# Side-chain swaps in a minibinder for MqsA

The starting design is a 91-residue minibinder that lays a short strand and two helices against the bacterial antitoxin MqsA.

Target: MGKQWNGQKCPACFQGTLEQGTQQAQFEYRGRVLEYKQEGAWCTVCREGIMTGKEAAASESLLDDFVARVDKQEAFNLARIRKKLGLTQKEAAMIAGGGHNAFSRYERGEAKPVAAVVNLFRLLDRHPELLKELKKRKAA

Starting design: NPEDDKPYLIPAKGRTVPESLQMMLENVKKVKDKEWKKLLLELVKAFQPYRKRQYAKEYNRNASKEDKEKVLKDKEEAEKLLEELKKELRK

A model of the two together, with the target as the first chain:
């Protein structure tokens, strides 16, 4: 499929020619970027790419490994912040608005917190004094 | 997945999938090369606008509501443009 496009006019810009080869590609996940090399047919002018499903699959394990590493790092960091703040998993769940088992699952990688929860705890890591404000609101 | 034999588009930096498809639609209206159009029709008929794993993993679990809505809007627009491309290429 991609090889059929080798030597053909780029369908997007119609100025360049698609050439089969590797190009530096980027994949973003949860604010982090993986740079990797992707086989495909790439435009010589605008760098638009067409790849076959097989060419996409060849990089899928790299992307899956990256996603798994990011998720593991986030789970570890969430546990680190919770412990730094002196919170049990149940207390952290109450602050984040989840069920009382939510943080146990987050930290074991059985559930993934939404971005709002992750961002809240990142802010508390930088500004632990704000925890006092959150506890006043929950007690009220 | 063995079903991943279908083609994917990777837009140039700074471009979305709908933007690339719109550019293709404009080119199809101007170009006379029938063999190029035949090749593009094969792409459009089999085209997967987004990589399955990237879309499913990234946006179902931890994307903001706005990010999810933007991805869904772009996907819907891409599907409409693919149908317009098929229609134009069959003329």
């Amino acid at each position: 499929m991609g090889k059929q496009w080798n030597g053909q006019k780029c369908p997007a810009c119609f100025q360049g020619t698609l050439e089969q080869g590797t190009q530096q590609a980027q994949f973003e996940y949860r604010g982090r970027v993986l740079e990797y090399k992707q086989e495909g047919a790439w435009c010589t002018v605008c760098r638009e790419g067409i790849m076959t499903g097989k060419e996409a699959a060849a990089s899928e394990s790299l992307l899956d490994d990256f996603v798994a590493r990011v998720d593991k790092q986030e789970a570890f960091n969430l546990a680190r912040i919770r412990k730094k703040l002196g919170l049990t998993q149940k207390e952290a769940a109450m602050i984040a608005g989840g069920g009382h088992n939510a943080f146990s699952r987050y930290e074991r990688g059985e559930a993934k917190p939404v971005a709002a929860v992750v961002n809240l705890f990142r802010l508390l890591d930088r500004h632990p004094e704000l925890l006092k404000e959150l506890k006043k609101r929950k007690a009220a | 997945n063995p079903e991943d034999d279908k083609p994917y588009l990777i837009p140039a930096k700074g471009r979305t999938v709908p933007e690339s498809l719109q550019m293709m639609l404009e080119n199809v209206k101007k170009v006379k090369d029938k063999e190029w159009k035949k090749l593009l029709l094969e792409l459009v008929k089999a085209f997967q606008p987004y990589r399955k794993r990237q879309y499913a993993k990234e946006y179902n679990r931890n994307a903001s509501k706005e990010d999810k809505e933007k991805v869904l809007k772009d996907k819907e627009e891409a599907e409409k443009l693919l149908e317009e491309l098929k229609k134009e290429l069959r003329k």

Binder Tyr8 and Ile10 pair backbones with target Met51 and Gly49, while the helices cover target Trp5, Pro11 and Phe14. All structures and binding effects here are computed, so experiments might disagree.

Each variant is compared with the parent, the best design so far. Swaps are always in the binder.

## Asp4Glu + Lys6Tyr

Problem: Asp4 forms backbone hydrogen bonds with target Gly53 and Lys54, and Lys6 with Gly53. Do their side chains matter?

Solution: Predicted binding is essentially unchanged. Glu4 disengages, suggesting its contacts are dispensable, while Tyr6 keeps a bond that needs only backbone.

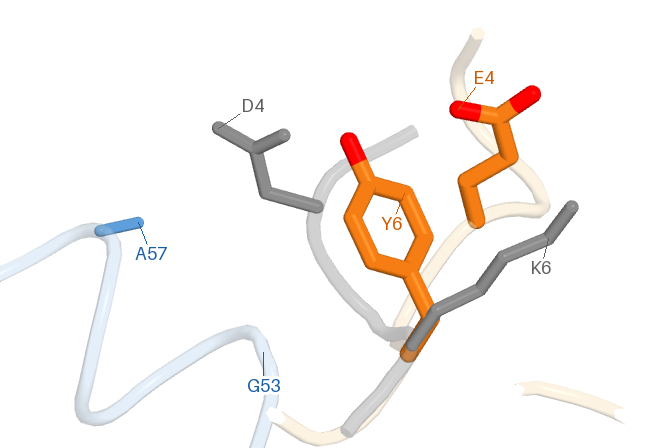
Lys6Tyr + Asp4Glu near target Gly53 and Ala57, with old side chains gray, new ones orange and target residues blue. Here and below, any dashes link polar atoms that lie close in one sampled model; the text counts only contacts that most of the models share.

## Pro7Lys + Leu40Met + Arg51Glu

Problem: Pro7 touches target Met1, Leu40 meets target Trp5, and Arg51's partners include target Glu60. What follows when all three change?

Solution: The variant is predicted to bind about as well. Glu51 gives up the salt bridge, but broader packing by Lys7 and Met40 may compensate.

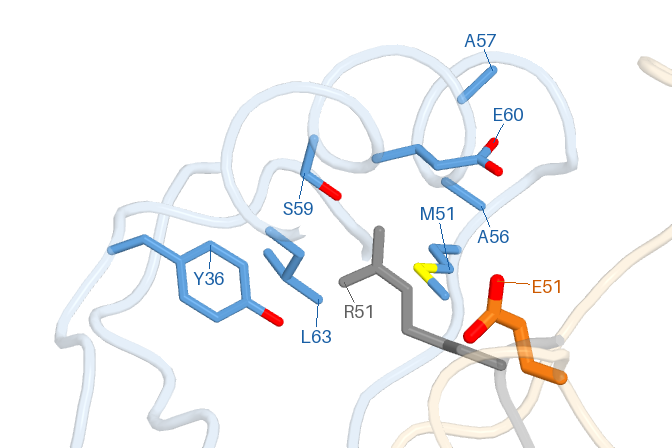
Arg51Glu near target Met51, Ala56, Ser59 and Glu60.

## Asp5Glu + Asn27Asp + Leu43Gln

Problem: Asp5 grazes target Gly53, Asn27 bonds to the target backbone at Pro11 and Ala12, and Leu43 lies against target Trp5 and Ile50. How do these replacements fare?

Solution: Predicted binding is sharply reduced. Asp27, lacking an amide donor, loses those bonds, and polar Gln43 leaves target Ile50. Both could contribute.

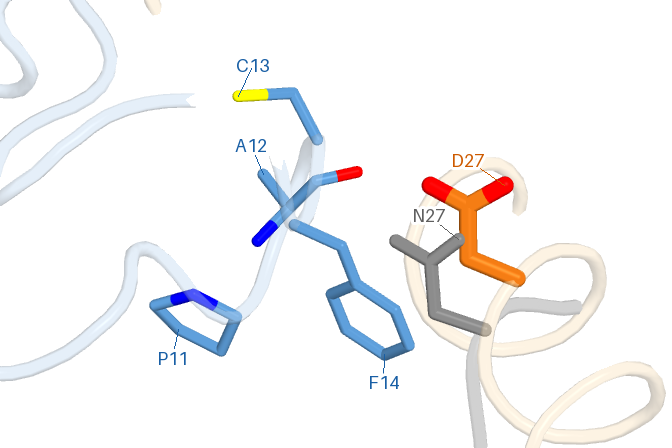
Asn27Asp beside target Pro11, Ala12 and Phe14.

## Lys6Ile + Asn62Asp

Problem: Lys6 holds target Gly53 by backbone, and Asn62 hydrogen-bonds to target Arg30. Does shifting the charges matter?

Solution: Predicted binding holds steady. Ile6 keeps its bond, and Asp62 forms a salt bridge with target Arg30, perhaps worth little more than the bond it replaces.

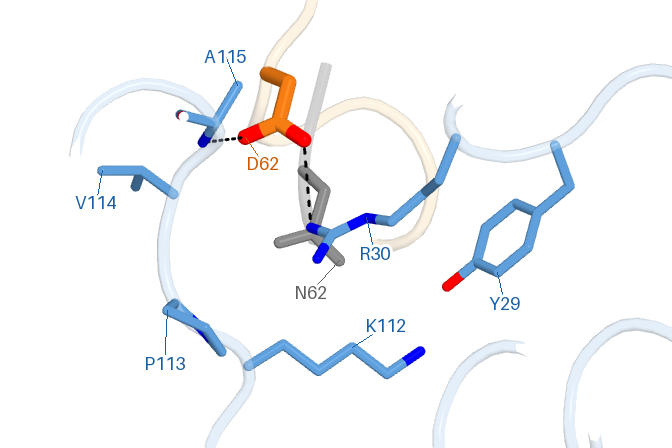
Asn62Asp near target Arg30 and Ala115.

## Asp4Asn + Met23Ile + Glu42His

Problem: Asp4 bonds to target Gly53 and Lys54, Met23 covers target Ala12 and Cys13, and Glu42 skims target Gln4. What does this trio do?

Solution: It is predicted to weaken binding. Asn4 keeps its bonds and His42 sits free. Ile23 hardly reaches the target, so methionine's length may be missed.

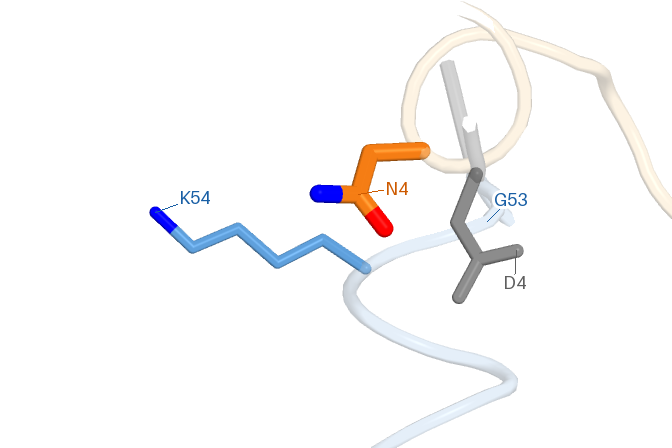
Asp4Asn by target Gly53 and Lys54, with the old binder overlaid on the new pose.

## Ala12Gly + Asn27Trp

Problem: Ala12 touches target Cys46 and bonds to target Glu48, while Asn27 bonds to target Pro11 and Ala12. What if one shrinks and the other grows?

Solution: Predicted binding stays level. Gly12 retains its backbone bond. Trp27 still bonds to target Ala12 and covers Cys13 and Phe14, plausibly standing in for asparagine.

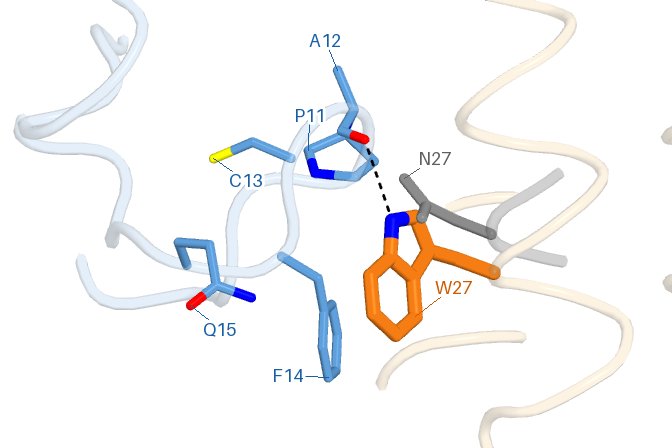
Asn27Trp with target Ala12, Cys13 and Phe14.

## Ile10Gln + Val31Gln + Leu39Ile

Problem: Ile10 rests against target Trp42 and Met51, Val31 against Phe14, and Leu39 against Gln4, Trp5 and Gln8. How much does side-chain identity count?

Solution: Little changes in predicted binding. Both glutamines preserve the packing, probably through their carbon stems, while Ile39 retains only target Gln8.

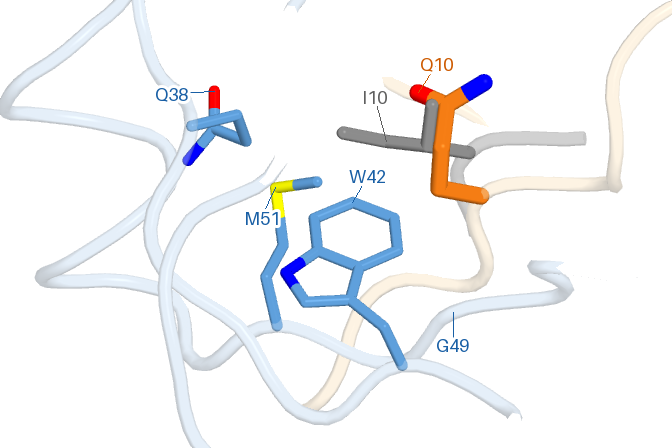
Ile10Gln among target Trp42, Gly49 and Met51.

## Met24Tyr + Asp74Glu

Problem: Met24 leans on target Pro11, and Asp74 has no lasting target contact. What comes of an aromatic ring and a longer acid?

Solution: Predicted binding is improved, and this variant becomes the parent. The binder resettles, with Tyr24 touching target Ala12 and hydrogen-bonding to target Glu48. Glu74 remains unengaged, making tyrosine the likelier cause, though it is not tested alone.

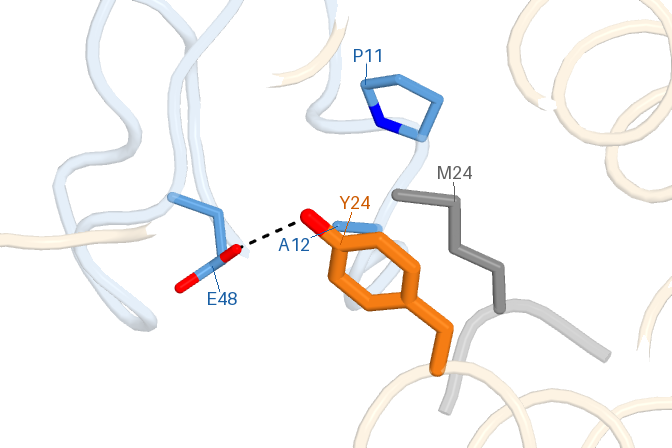
Met24Tyr near target Pro11, Ala12 and Glu48.

## Ala12Asn + Met23Leu

Problem: Ala12 now sits against target Arg47 and Glu48, and Met23 against Cys46 and Glu48. How do asparagine and leucine compare?

Solution: The pair is predicted to weaken binding. Asn12 adds a bond to target Arg47's backbone, but Leu23 makes only faint contact, again suggesting that reach matters.

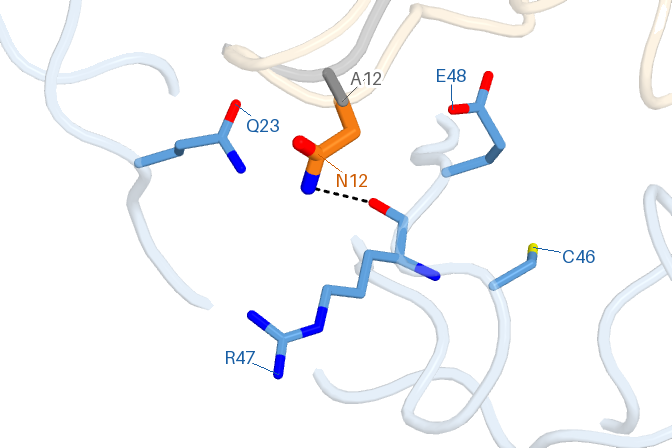
Ala12Asn near target Cys46, Arg47 and Glu48.

## Lys6Glu + Asp33Asn + Leu39Pro

Problem: Lys6 bonds to target Gly53, Asp33 touches target Phe14, and helical Leu39 meets target Trp5 and Pro11. What happens here?

Solution: Predicted binding is reduced. Glu6 keeps its bond, but Asn33 and Pro39 lose contact as the binder moves. Proline may distort the helix.

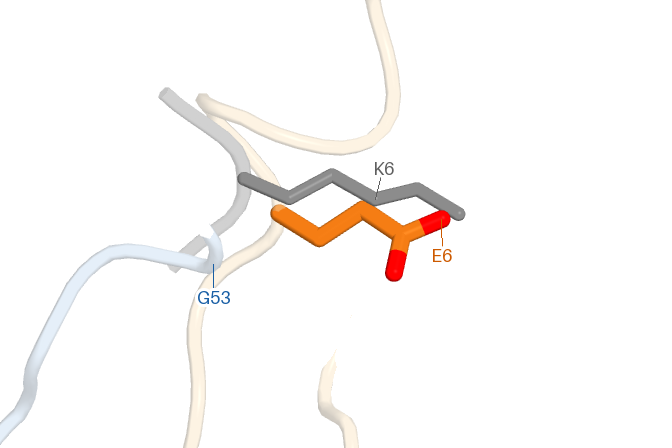
Lys6Glu beside target Gly53.

## Trp36Ile + Arg61Leu

Problem: Trp36 covers target Pro11 and Phe14 and bonds to the backbone there, while Arg61 forms a salt bridge with target Asp64. How do aliphatic replacements fare?

Solution: They are predicted to weaken binding. In an altered pose, Ile36 loses contact and Leu61 meets target Arg30 instead. Either the missing ring or the missing charge could be responsible.

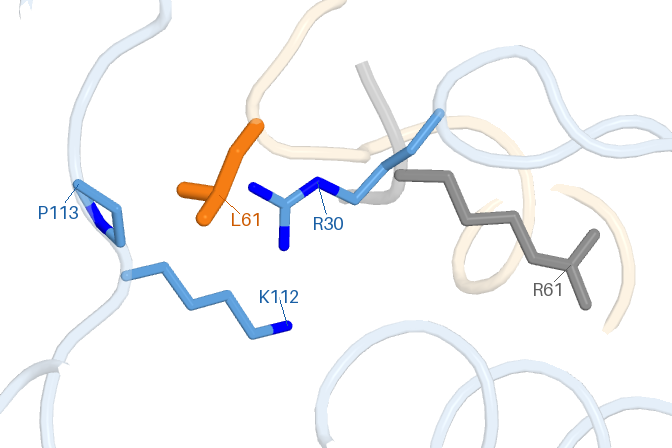
Arg61Leu near target Arg30, Lys112 and Pro113, with the old binder overlaid on the new pose.

## Asp5Gln + Pro11Lys

Problem: Asp5 brushes target Met1 and Gly53, and binder Pro11 brushes target Gln23, Trp42 and Glu48. Do such peripheral positions count?

Solution: Predicted binding is reduced. Both replacements remain marginal, so the contacts offer no explanation.

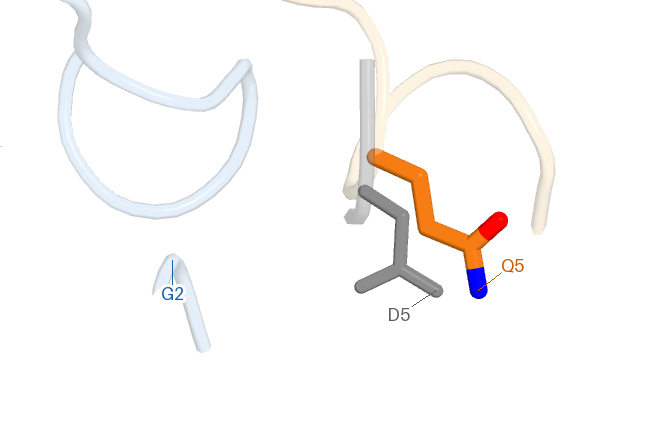
Asp5Gln near target Gly2.

## Tyr24Met + Trp36Tyr

Problem: Tyr24 bonds to target Glu48, and Trp36 spans target Pro11 and Phe14. What if methionine returns alongside a smaller ring?

Solution: This variant is predicted to bind more weakly. The binder repositions, Met24 cannot supply the Glu48 bond, and Tyr36 trades target Pro11 for Lys9. Both swaps may cost something.

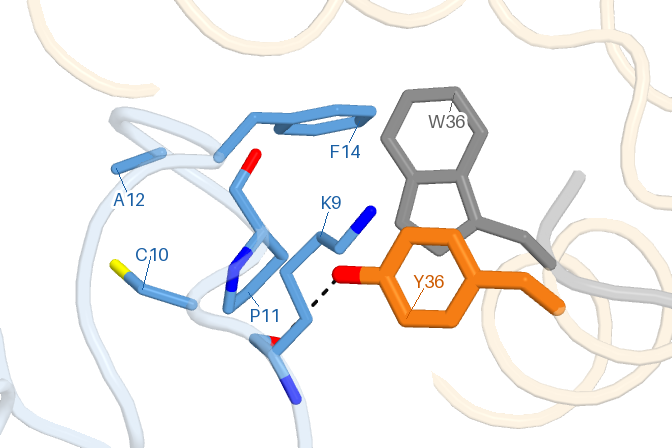
Trp36Tyr near target Lys9, Pro11 and Phe14.

## Tyr8Phe + Leu43Val + Ala63Phe

Problem: Tyr8 pairs with target Met51, Leu43 touches target Pro11, and Ala63 meets target Lys112 and Val114. What do other hydrophobic shapes do?

Solution: Predicted binding is about the same. Phe8 preserves the pairing, Val43 meets target Trp5, and Phe63 finds target Arg30. Binder Tyr24 loses its Glu48 bond, so that bond appears not to be essential.

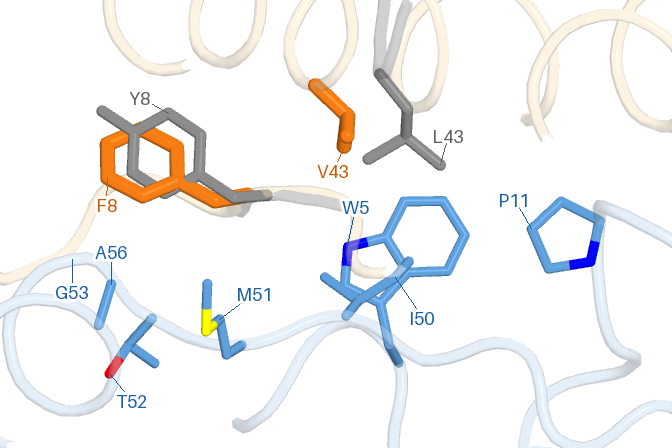
Tyr8Phe + Leu43Val near target Trp5, Ile50 and Met51.

## Asp4Tyr + Pro7Phe + Trp36Arg

Problem: Asp4 bonds to target Gly53 and Lys54, Pro7 touches target Trp5, and Trp36 covers target Pro11 and Phe14. What does redistributing the aromatics do?

Solution: It is predicted to weaken binding. Phe7 packs widely in a shifted pose, but Tyr4 drops the backbone bonds and Arg36 scarcely engages. Losing tryptophan is again a plausible cause.

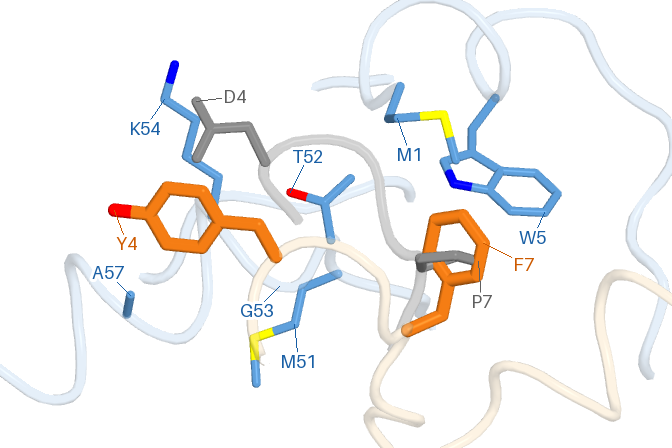
Pro7Phe + Asp4Tyr near target Met1, Trp5, Thr52 and Lys54.

## Met23Gln + Leu43Lys

Problem: Met23 lies along target Cys46 and Glu48, and Leu43 against target Pro11. How do long polar side chains compare?

Solution: Predicted binding falls steeply. The binder shifts, Gln23 moves to target Ala12, and Lys43 bonds to target Gln4's backbone beside Trp5. As with Gln43, polarity probably suits this hydrophobic patch poorly.

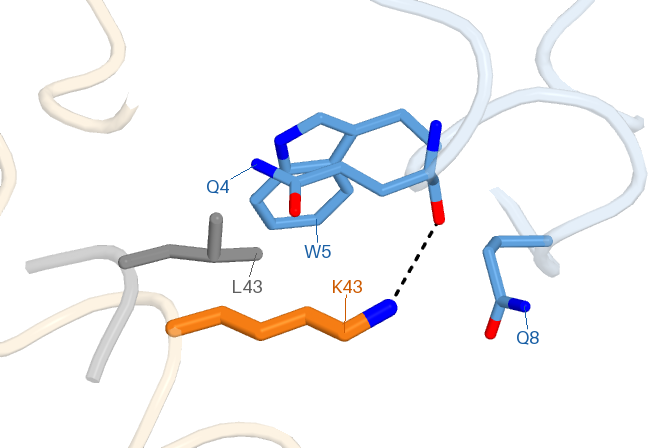
Leu43Lys near target Gln4, Trp5 and Gln8, with the old binder overlaid on the new pose.

## Tyr8Glu + Arg15Gln + Glu42Arg

Problem: Tyr8 rests on target Met51, Arg15 forms a salt bridge with target Glu48, and Glu42 sits free. What does rearranging charge do?

Solution: Predicted binding is reduced, and the pose changes. Glu8 approaches the like-charged target Glu60, Gln15 offers Glu48 only a hydrogen bond, and Arg42 grazes target Gln4. Poorer charge matching is a likely reason.

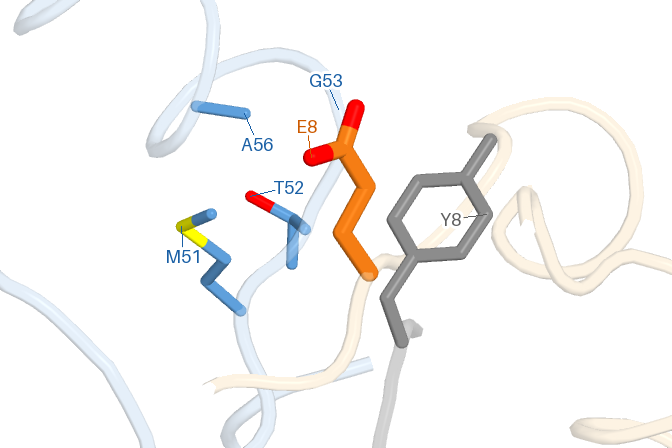
Tyr8Glu near target Met51, Gly53 and Ala56.

## Pro7Asn + Val31Glu + Asn62Leu

Problem: Pro7 touches target Trp5, Val31 touches target Phe14, and Asn62 now has no stable partner. How does this combination fare?

Solution: It is predicted to strengthen binding and becomes the parent. Asn7 bonds to target Gly2's backbone, Glu31 forms a salt bridge with target Lys9, and Leu62 stays free. Adding polar links while keeping the packing may explain the gain.

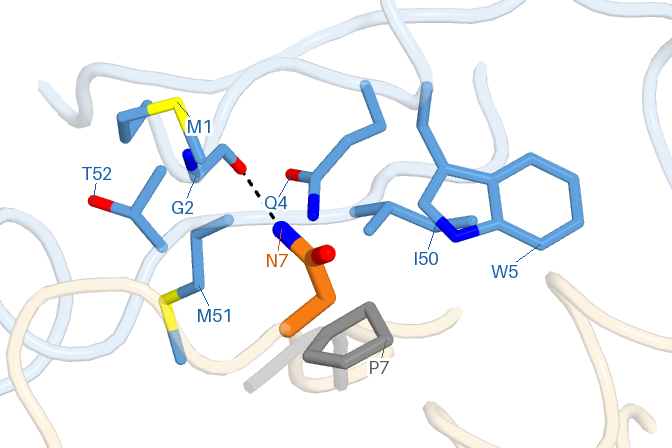
Pro7Asn near target Gly2, Trp5 and Ile50.

## Ile10Leu + Asn27Arg + Ala63Glu

Problem: Ile10 meets target Trp42 and Gly49, Asn27 bonds to target Pro11 and Ala12, and Ala63 touches target Lys112 and Val114. What do these swaps bring?

Solution: Predicted binding is reduced, although Leu10 packs more widely and Glu63 pairs with target Arg30. Arg27, like Asp27, loses the bonds to the target backbone, which may outweigh those gains.

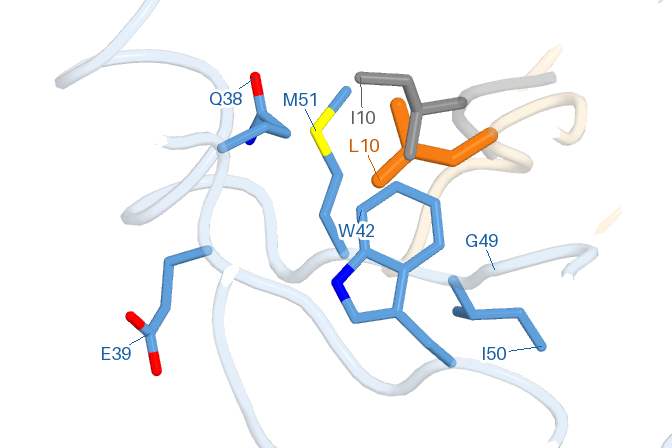
Ile10Leu among target Gln38, Trp42, Gly49 and Met51.

## What MqsA wants from a binder

The best design carries Pro7Asn + Met24Tyr + Val31Glu + Asn62Leu + Asp74Glu and is predicted to bind far better than the start, with a confidently modelled interface.

Final design: NPEDDKNYLIPAKGRTVPESLQMYLENVKKEKDKEWKKLLLELVKAFQPYRKRQYAKEYNRLASKEDKEKVLKEKEEAEKLLEELKKELRK

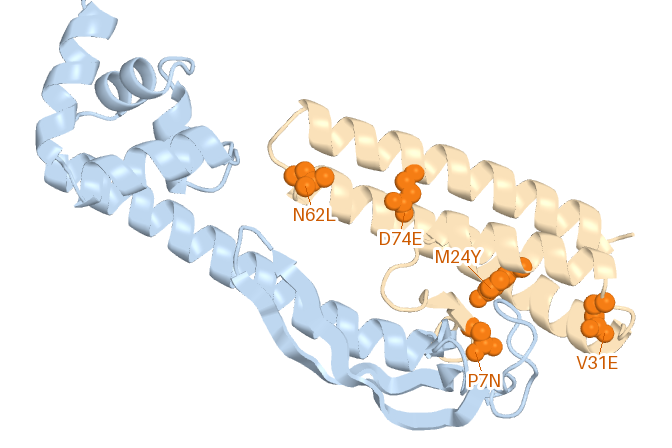
The final complex, with the target pale blue, the binder pale orange and side chains that differ from the start as orange spheres.

Because the swaps come in groups, the roles of single positions are inferences. The predictions favor a binder strand paired with target Gly49 and Met51, carrying an aromatic at position 8. Over target Trp5, Pro11 and Phe14, they favor Trp36 and hydrophobic side chains at binder positions 39, 40 and 43. Binder position 23 does best with methionine, and 27 with a donor that reaches the target backbone, such as asparagine or tryptophan.

Around this core, they favor binder Arg15 and Tyr24 at target Glu48, Asn7 at target Gly2, Glu31 at target Lys9, and Arg61 at target Asp64. In the binder, they argue against replacing Met23 or Trp36, an acid at 8, proline at 39 and, above all, a polar side chain at 43.